The target is a cytochrome c from Hyphomicrobiales. Its binding site is a mostly helical surface on which hydrophobic side chains lie among polar and charged ones.

Target sequence: MAWKWTARSLFAAAAVGGLTLMPLAAFTQVNAPSQKHEPYVPRLGDIMETMQLRHFKLWFSGRLGNWDLAEYELGQMRASFQDALTLYPGIPVADMSSMTEPARLIGEAIQEKNGPKFATAFKDMTDACNACHHSIGRGFIVVQVPTSSPFSNQSFAPPAK

The starting design, a helical minibinder of 63 residues: MILDEILEIINKINKPIVLEILKLQQIDKSGDDYIEKIIRILIKIAKILTKIDKKIKKIKENQ

In silico complex, binder last:
Amino acid sequence: MAWKWTARSLFAAAAVGGLTLMPLAAFTQVNAPSQKHEPYVPRLGDIMETMQLRHFKLWFSGRLGNWDLAEYELGQMRASFQDALTLYPGIPVADMSSMTEPARLIGEAIQEKNGPKFATAFKDMTDACNACHHSIGRGFIVVQVPTSSPFSNQSFAPPAK
Amino acid sequence: MILDEILEIINKINKPIVLEILKLQQIDKSGDDYIEKIIRILIKIAKILTKIDKKIKKIKENQ
């Protein structure tokens, strides 16, 4: 019918312009998200593994004065705290609440570019992480202020101009 | 029991407050004085609720 000609022709022309030999079925599979998939919900352990990576990167970025990267990583940690609290009713709200003041002070230190304040607030956040682990029966998981970077493939110093 | 019910109510109030603190901290990139005042007020409320939670748990332990 007329609408099929117009719509299909315009769509095919746009798609063919970039992928001329790609079969239409393969093009649909490659360039479209899956039509039917279960929503991925991360396990709490997956969220905490990502949090550990952010904890490392926040520390080294702040210690080397890469304040843009520090702000980015702090934001990612806040998002992970929100996800954990939203998805897992068993998270102790009181222990998670103890993160909010250290996170605020880290944010202030980043805005002020204040290394000593950053280090103090980061240590306080690390202590709050361990307090929560203890209260949920996971006291054998002890995080610490990082001593060395496990990332041989990332620079944490401010980028050169 | 009544102490457990009070703890549940406290956590129902405190959870959205903690979530709002985290959201506001994410938005406040420039350190706006008004937003910072709101964040500090919410943190004070969350600290009070957390202190009450801990006191109730301590009372339960002494029983």
């Amino acid at each position: 019918m007329a609408w099929k000609w117009t719509a299909r022709s315009l769509f095919a022309a746009a798609a063919v312009g970039g992928l001329t030999l790609m079969p239409l079925a393969a093009f649909t599979q490659v360039n479209a998200p899956s039509q039917k998939h279960e929503p991925y919900v991360p396990r709490l352990g997956d969220i905490m593994e990502t949090m550990q990576l952010r904890h490392f990167k926040l520390w080294f970025s702040g210690r080397l004065g890469n304040w843009d990267l520090a702000e980015y990583e702090l934001g990612q940690m806040r998002a992970s705290f929100q996800d954990a609290l939203t998805l897992y009713p068993g998270i102790p709200v009181a222990d998670m609440s103890s993160m909010t003041e250290p996170a605020r002070l880290i944010g202030e230190a980043i805005q002020e570019k204040n290394g000593p304040k950053f280090a103090t607030a980061f240590k306080d956040m690390t202590d709050a992480c361990n307090a929560c682990h203890h209260s949920i029966g996971r006291g054998f998981i002890v995080v610490q202020v990082p001593t060395s970077s496990p990332f041989s493939n990332q620079s944490f110093a401010p980028p050169a101009k | 029991m009544i102490l457990d019910e009070i703890l549940e109510i406290i956590n129902k109030i405190n959870k959205p407050i903690v979530l709002e603190i985290l959201k506001l901290q994410q938005i406040d990139k420039s350190g706006d004085d008004y937003i910072e005042k709101i964040i500090r007020i919410l943190i004070k409320i969350a600290k009070i609720l957390t202190k009450i939670d801990k006191k109730i748990k301590k009372i339960k332990e002494n029983q």

All structures and binding outcomes described here are computed rather than measured. Each mutant is made from, and compared with, the best design so far, called the current lead.

The first mutant changes Gln26 to Tyr in the binder's first helix. The glutamine hydrogen-bonds to the backbone of target Gly75 and rests against Arg78. Predicted affinity decreases sharply, and no reliable bound arrangement emerges. The ring may be too bulky here.

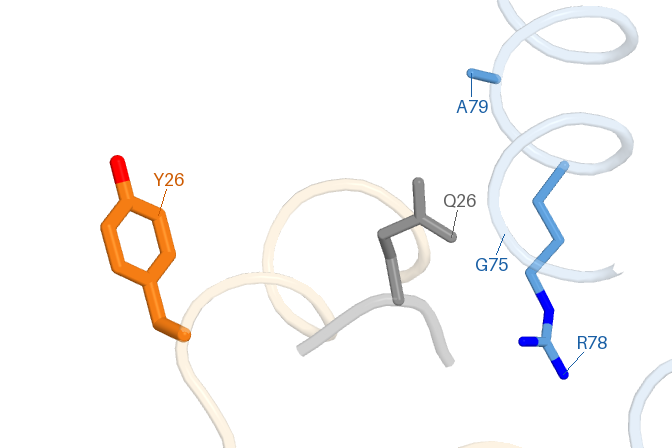
Gln26 to Tyr, overlaid on the lead's pose near target Gly75, Arg78 and Ala79, with the old side chain gray, the new one orange and target residues blue. Here and below, any dashes link polar atoms that lie close in one sampled model; the text goes by what most predictions agree on, which may be fewer bonds.

Binder Leu22, which lies against target Arg78, Phe81 and Gln82, is changed to Lys. The mutant ranks far lower and cannot be placed with confidence. Trading a hydrophobic contact for a positive charge beside Arg78 is probably costly.

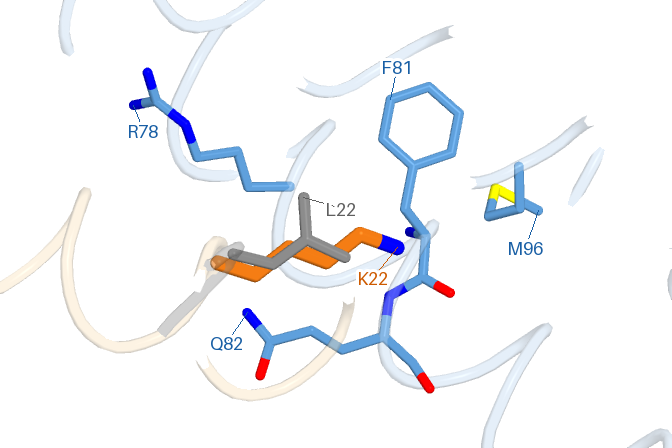
Leu22 to Lys, overlaid near target Arg78, Phe81, Gln82 and Met96.

Leu22 to Arg replaces the same contacts with a longer side chain. This is predicted to weaken binding greatly, leaving the complex uncertain. Positive charge again seems unsuited to the position.

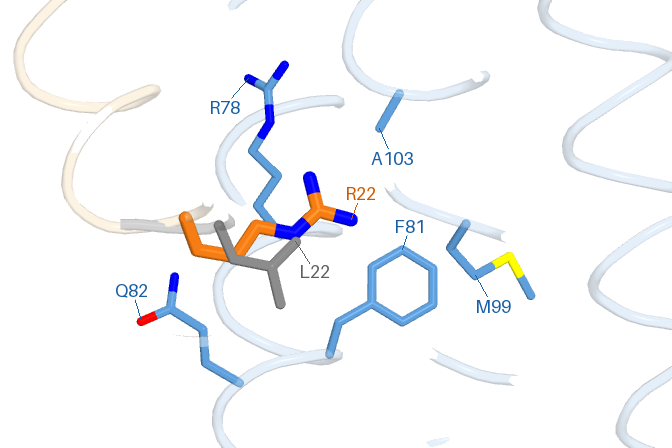
Leu22 to Arg, overlaid near target Arg78, Phe81, Gln82, Met99 and Ala103.

In the binder's second helix, Arg40 touches target Arg104 despite their like charges. Arg40 to Gln scores far below the current lead, with no dependable pose. Relieving repulsion should help, so the arginine may matter for packing or for the binder's own structure.

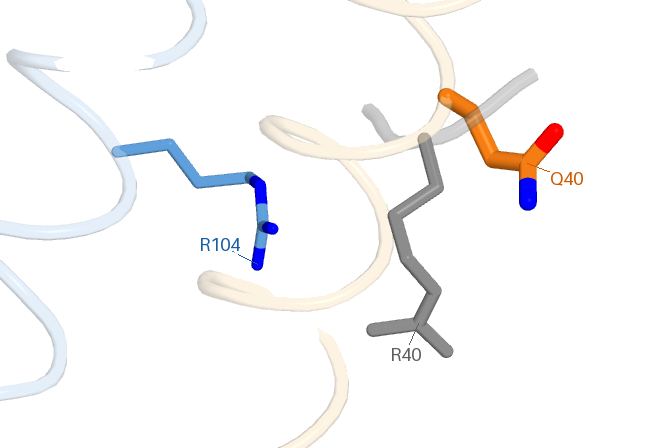
Arg40 to Gln, overlaid near target Arg104.

Lys15 to Tyr alters a first-helix residue that hydrogen-bonds to the backbone of target Leu85 and touches Val93. Predicted affinity is about the same, and Lys15 stays. Tyrosine keeps both interactions and packs against Leu85, while binder Val18 reaches Val93. Either long, polar-tipped side chain apparently serves.

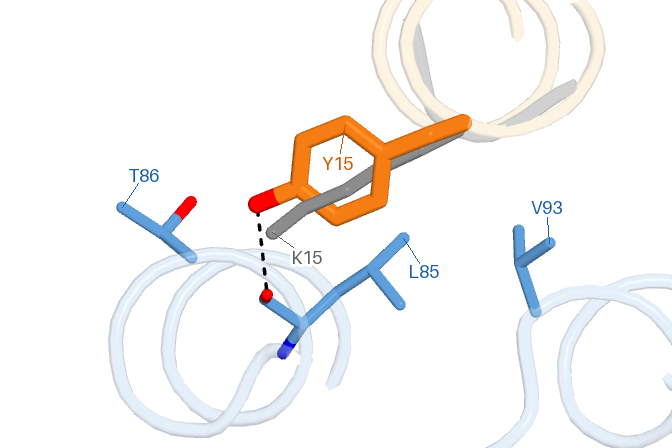
Lys15 to Tyr, with target Leu85, Thr86 and Val93.

Gln26 to Asn shortens the amide side chain that meets target Gly75 and Arg78. The mutation is predicted to strengthen binding, and this mutant becomes the current lead. Asparagine preserves the old contacts and adds a hydrogen bond to Arg78, probably because the shorter chain positions its amide better.

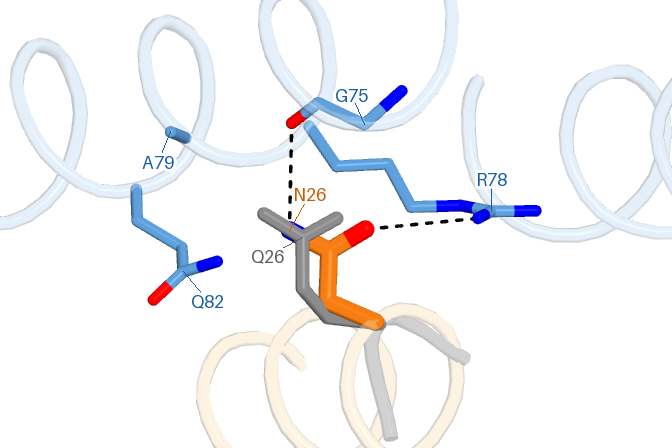
Gln26 to Asn, with target Gly75, Arg78, Ala79 and Gln82.

Ile35 to Lys changes a second-helix residue that makes no lasting contact with the target. The mutant ranks far lower, and its placement is unresolved. Interface contacts do not explain this; the isoleucine may support the binder's fold.

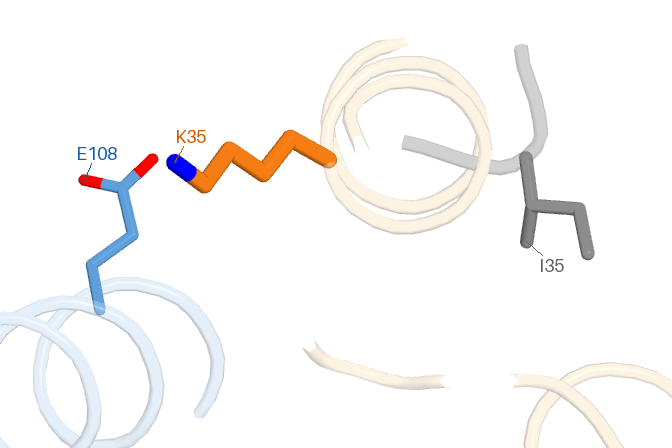
Ile35 to Lys, overlaid near target Glu108.

Asn26 to Asp puts a carboxylate in place of the amide bonded to target Gly75 and Arg78. Predicted affinity decreases steeply, with no trustworthy complex. Although a negative charge looks attractive beside arginine, the aspartate side chain cannot donate a hydrogen bond, which the Gly75 backbone may require.

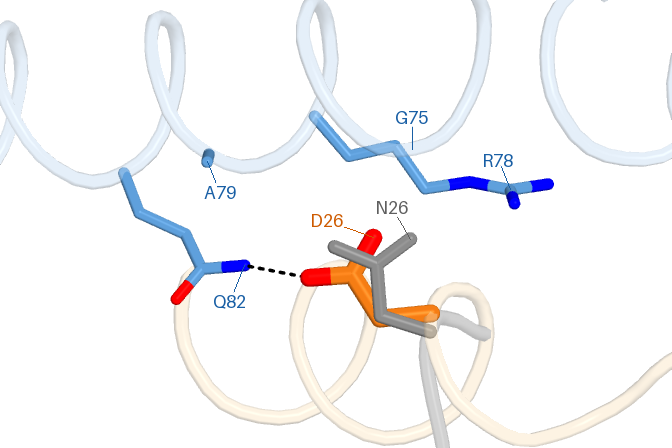
Asn26 to Asp, with target Gly75, Arg78, Ala79 and Gln82.

Lys23 to Glu reverses a charge on the first helix, at a residue that only grazes target Gln82. It is predicted to impair binding severely, and no clear pose results. So slight a contact does not account for the loss.

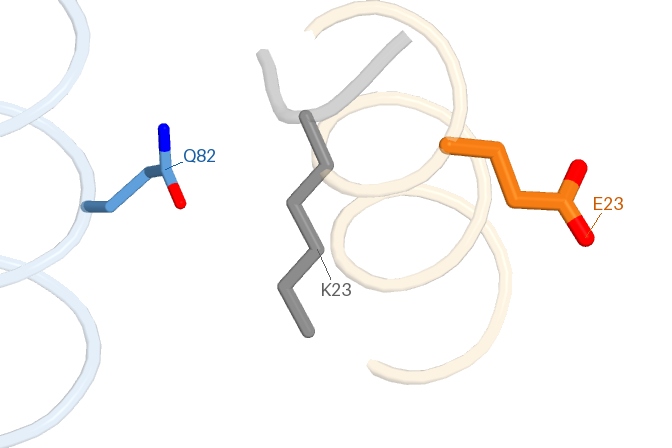
Lys23 to Glu, overlaid near target Gln82.

On the same helix, Ile21 sits against target Thr100. Changing Ile21 to Tyr gives a mutant that scores far below the current lead and has no convincing bound position. There may be too little room for the ring.

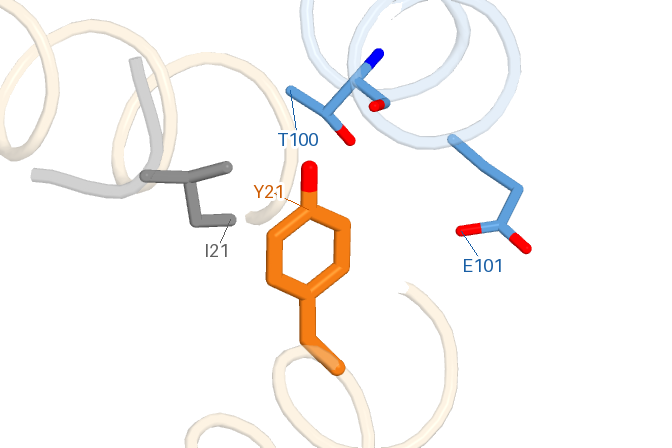
Ile21 to Tyr, overlaid near target Thr100 and Glu101.

Asn26 to His offers target Gly75 and Arg78 an imidazole in place of the hydrogen-bonded amide. This ranks much lower, with the binding geometry in doubt. Histidine can form hydrogen bonds, but like tyrosine it probably has an unsuitable shape here.

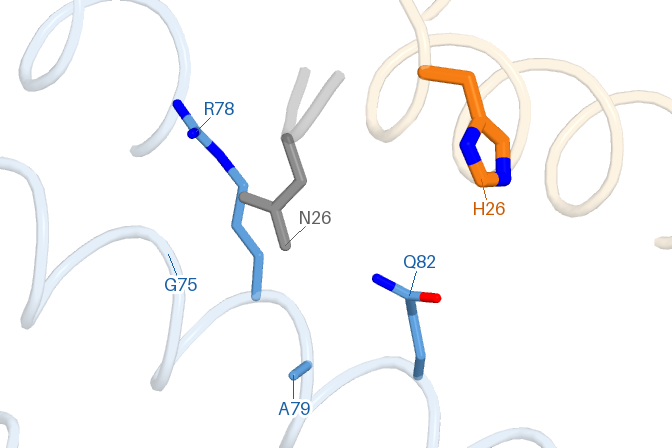
Asn26 to His, overlaid near target Gly75, Arg78, Ala79 and Gln82.

Leu19 to Val shrinks a first-helix side chain that contacts target Gln82 and Leu85. Predicted affinity decreases greatly, and the binder cannot be reliably positioned. Valine may be too short to cover Leu85.

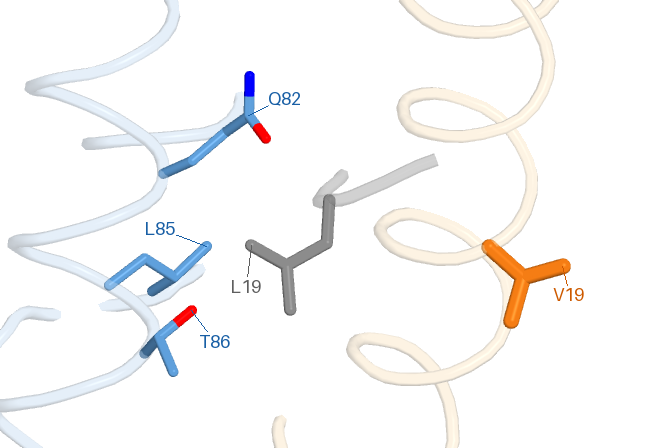
Leu19 to Val, overlaid near target Gln82, Leu85 and Thr86.

Thr50 to Ser removes a methyl group from the second helix. In the current lead, the threonine touches target Ala94 and hydrogen-bonds to Ser97. The mutant ranks higher, so Ser50 is carried forward with Asn26. Serine keeps both contacts, while binder Val18 loses its contact with target Met96. The contacts offer no clear reason for the gain, though a smaller hydroxyl-bearing side chain may fit more easily.

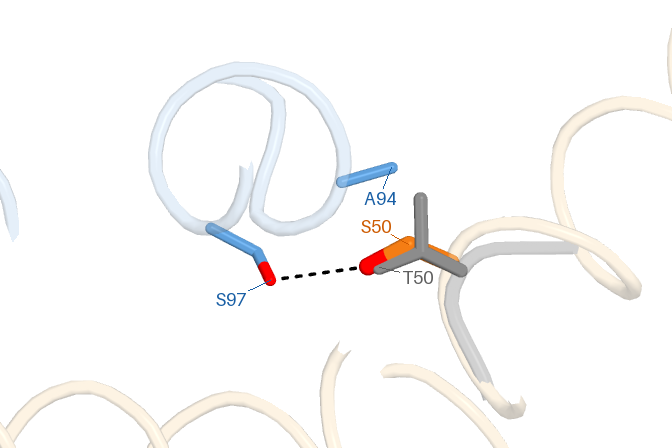
Thr50 to Ser, with target Ala94 and Ser97.

Leu19 to Ile reshapes the side chain against target Gln82 and Leu85 without changing its size. The mutant ranks about level with the current lead, which keeps Leu19. Isoleucine loses Gln82 but holds Leu85, and binder Glu36 gains a salt bridge to target Arg104. Since isoleucine and valine both branch near the backbone, valine's result more likely reflects size than branching.

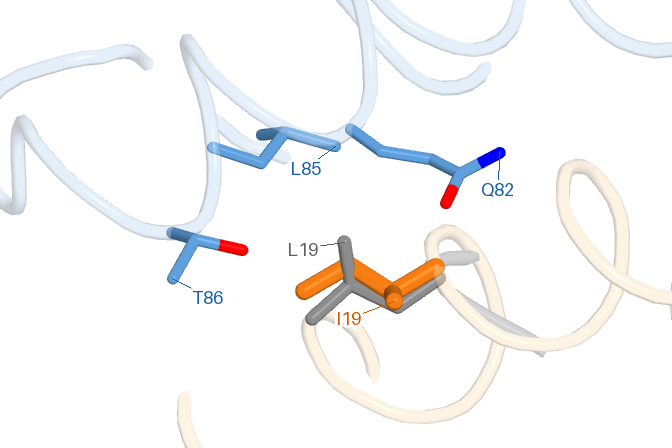
Leu19 to Ile, with target Gln82, Leu85 and Thr86.

Gln25 to Arg replaces a first-helix residue that hydrogen-bonds to target Arg78 and the Thr100 backbone and also touches Arg104. The mutation is predicted to weaken binding drastically, with no well-defined complex. It likely disrupts those bonds while placing a positive charge between two arginines.

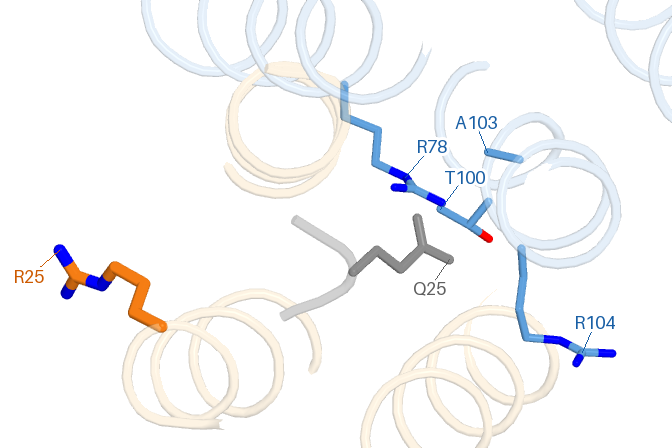
Gln25 to Arg, overlaid near target Arg78, Thr100, Ala103 and Arg104.

Ala46 to Leu enlarges a second-helix residue that scarcely reaches target Ser97. The mutant scores far below the current lead. Leucine packs against Ser97 and Thr100, binder Asn11 and Val18 gain interactions with target Val93, and binder Glu36 pairs with Arg104. However, binder Gln25 loses its packing with Arg104, Asn26 its hydrogen bond to Arg78, and Ser50 its contact with Ala94. The added bulk may shift the binder away from more valuable interactions.

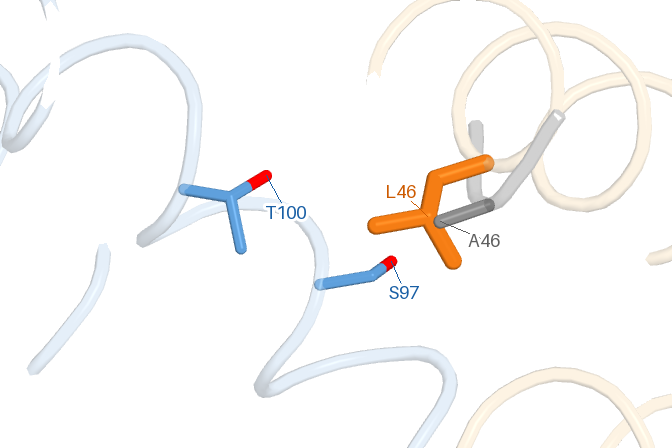
Ala46 to Leu, with target Ser97 and Thr100.

Leu22 to Phe puts an aromatic ring where the leucine meets target Arg78, Phe81 and Gln82. Predicted affinity increases, and Phe22 joins Asn26 and Ser50 in the current lead. The ring retains those neighbors and also reaches target Met96, Met99 and Thr100. Binder Val18 regains Met96, and Glu36 forms a salt bridge with target Arg104. Phenylalanine appears to fill a hydrophobic pocket more completely, which would also explain the poor showing of lysine and arginine.

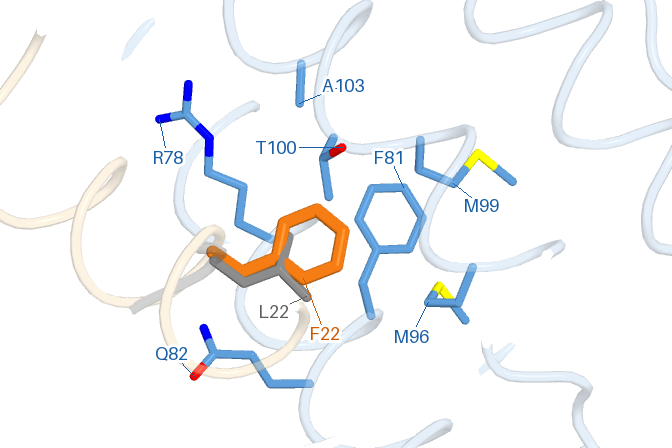
Leu22 to Phe, with target Arg78, Phe81, Gln82, Met96, Met99, Thr100 and Ala103.

Ile35 to Lys is now made in this lead, where the isoleucine still has no persistent target contact. The mutant ranks lower and is set aside. Lysine makes no lasting contact either, while binder Lys29 comes close to the like charge of target Arg78. An indirect effect on the binder's shape is plausible.

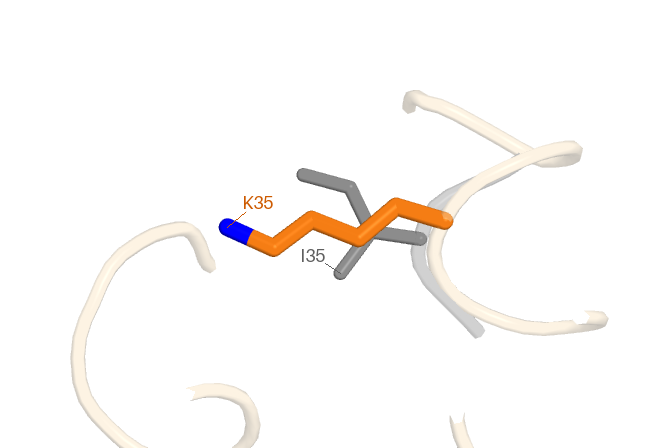
Ile35 to Lys, with no target residue near enough to be drawn.

The best design combines Leu22 to Phe, Gln26 to Asn and Thr50 to Ser. It ranks far higher than the starting design, and its interface is predicted with confidence.

Final sequence: MILDEILEIINKINKPIVLEIFKLQNIDKSGDDYIEKIIRILIKIAKILSKIDKKIKKIKENQ

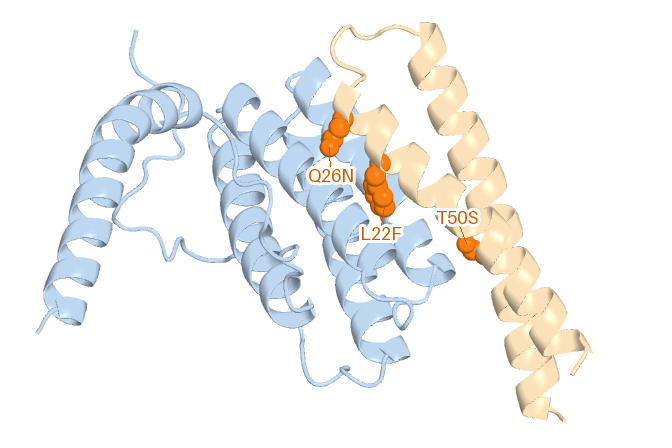
The final complex, with the target pale blue, the binder pale orange and side chains that differ from the start as orange spheres.

Against this target, the predictions favor a hydrophobic center on the binder's first helix. Position 22 does best with phenylalanine, reaching target Phe81, Met96 and Met99, and position 19 with leucine or isoleucine against Leu85. Position 21 prefers isoleucine to tyrosine beside Thr100, whereas position 15 accepts lysine or tyrosine. Around target Arg78, the favored binder residues are neutral amides, Gln25 and the shorter Asn26, which also hydrogen-bond to the target's backbone.

On the second helix, the predictions favor small residues, Ala46 and Ser50, near target Ser97, along with Arg40 against target Arg104. They disfavor positive charge at binder positions 22 and 25, rings or a carboxylate at 26, valine at 19 and added bulk at 46. They also favor keeping Lys23 and Ile35, even though these residues have little or no contact with the target.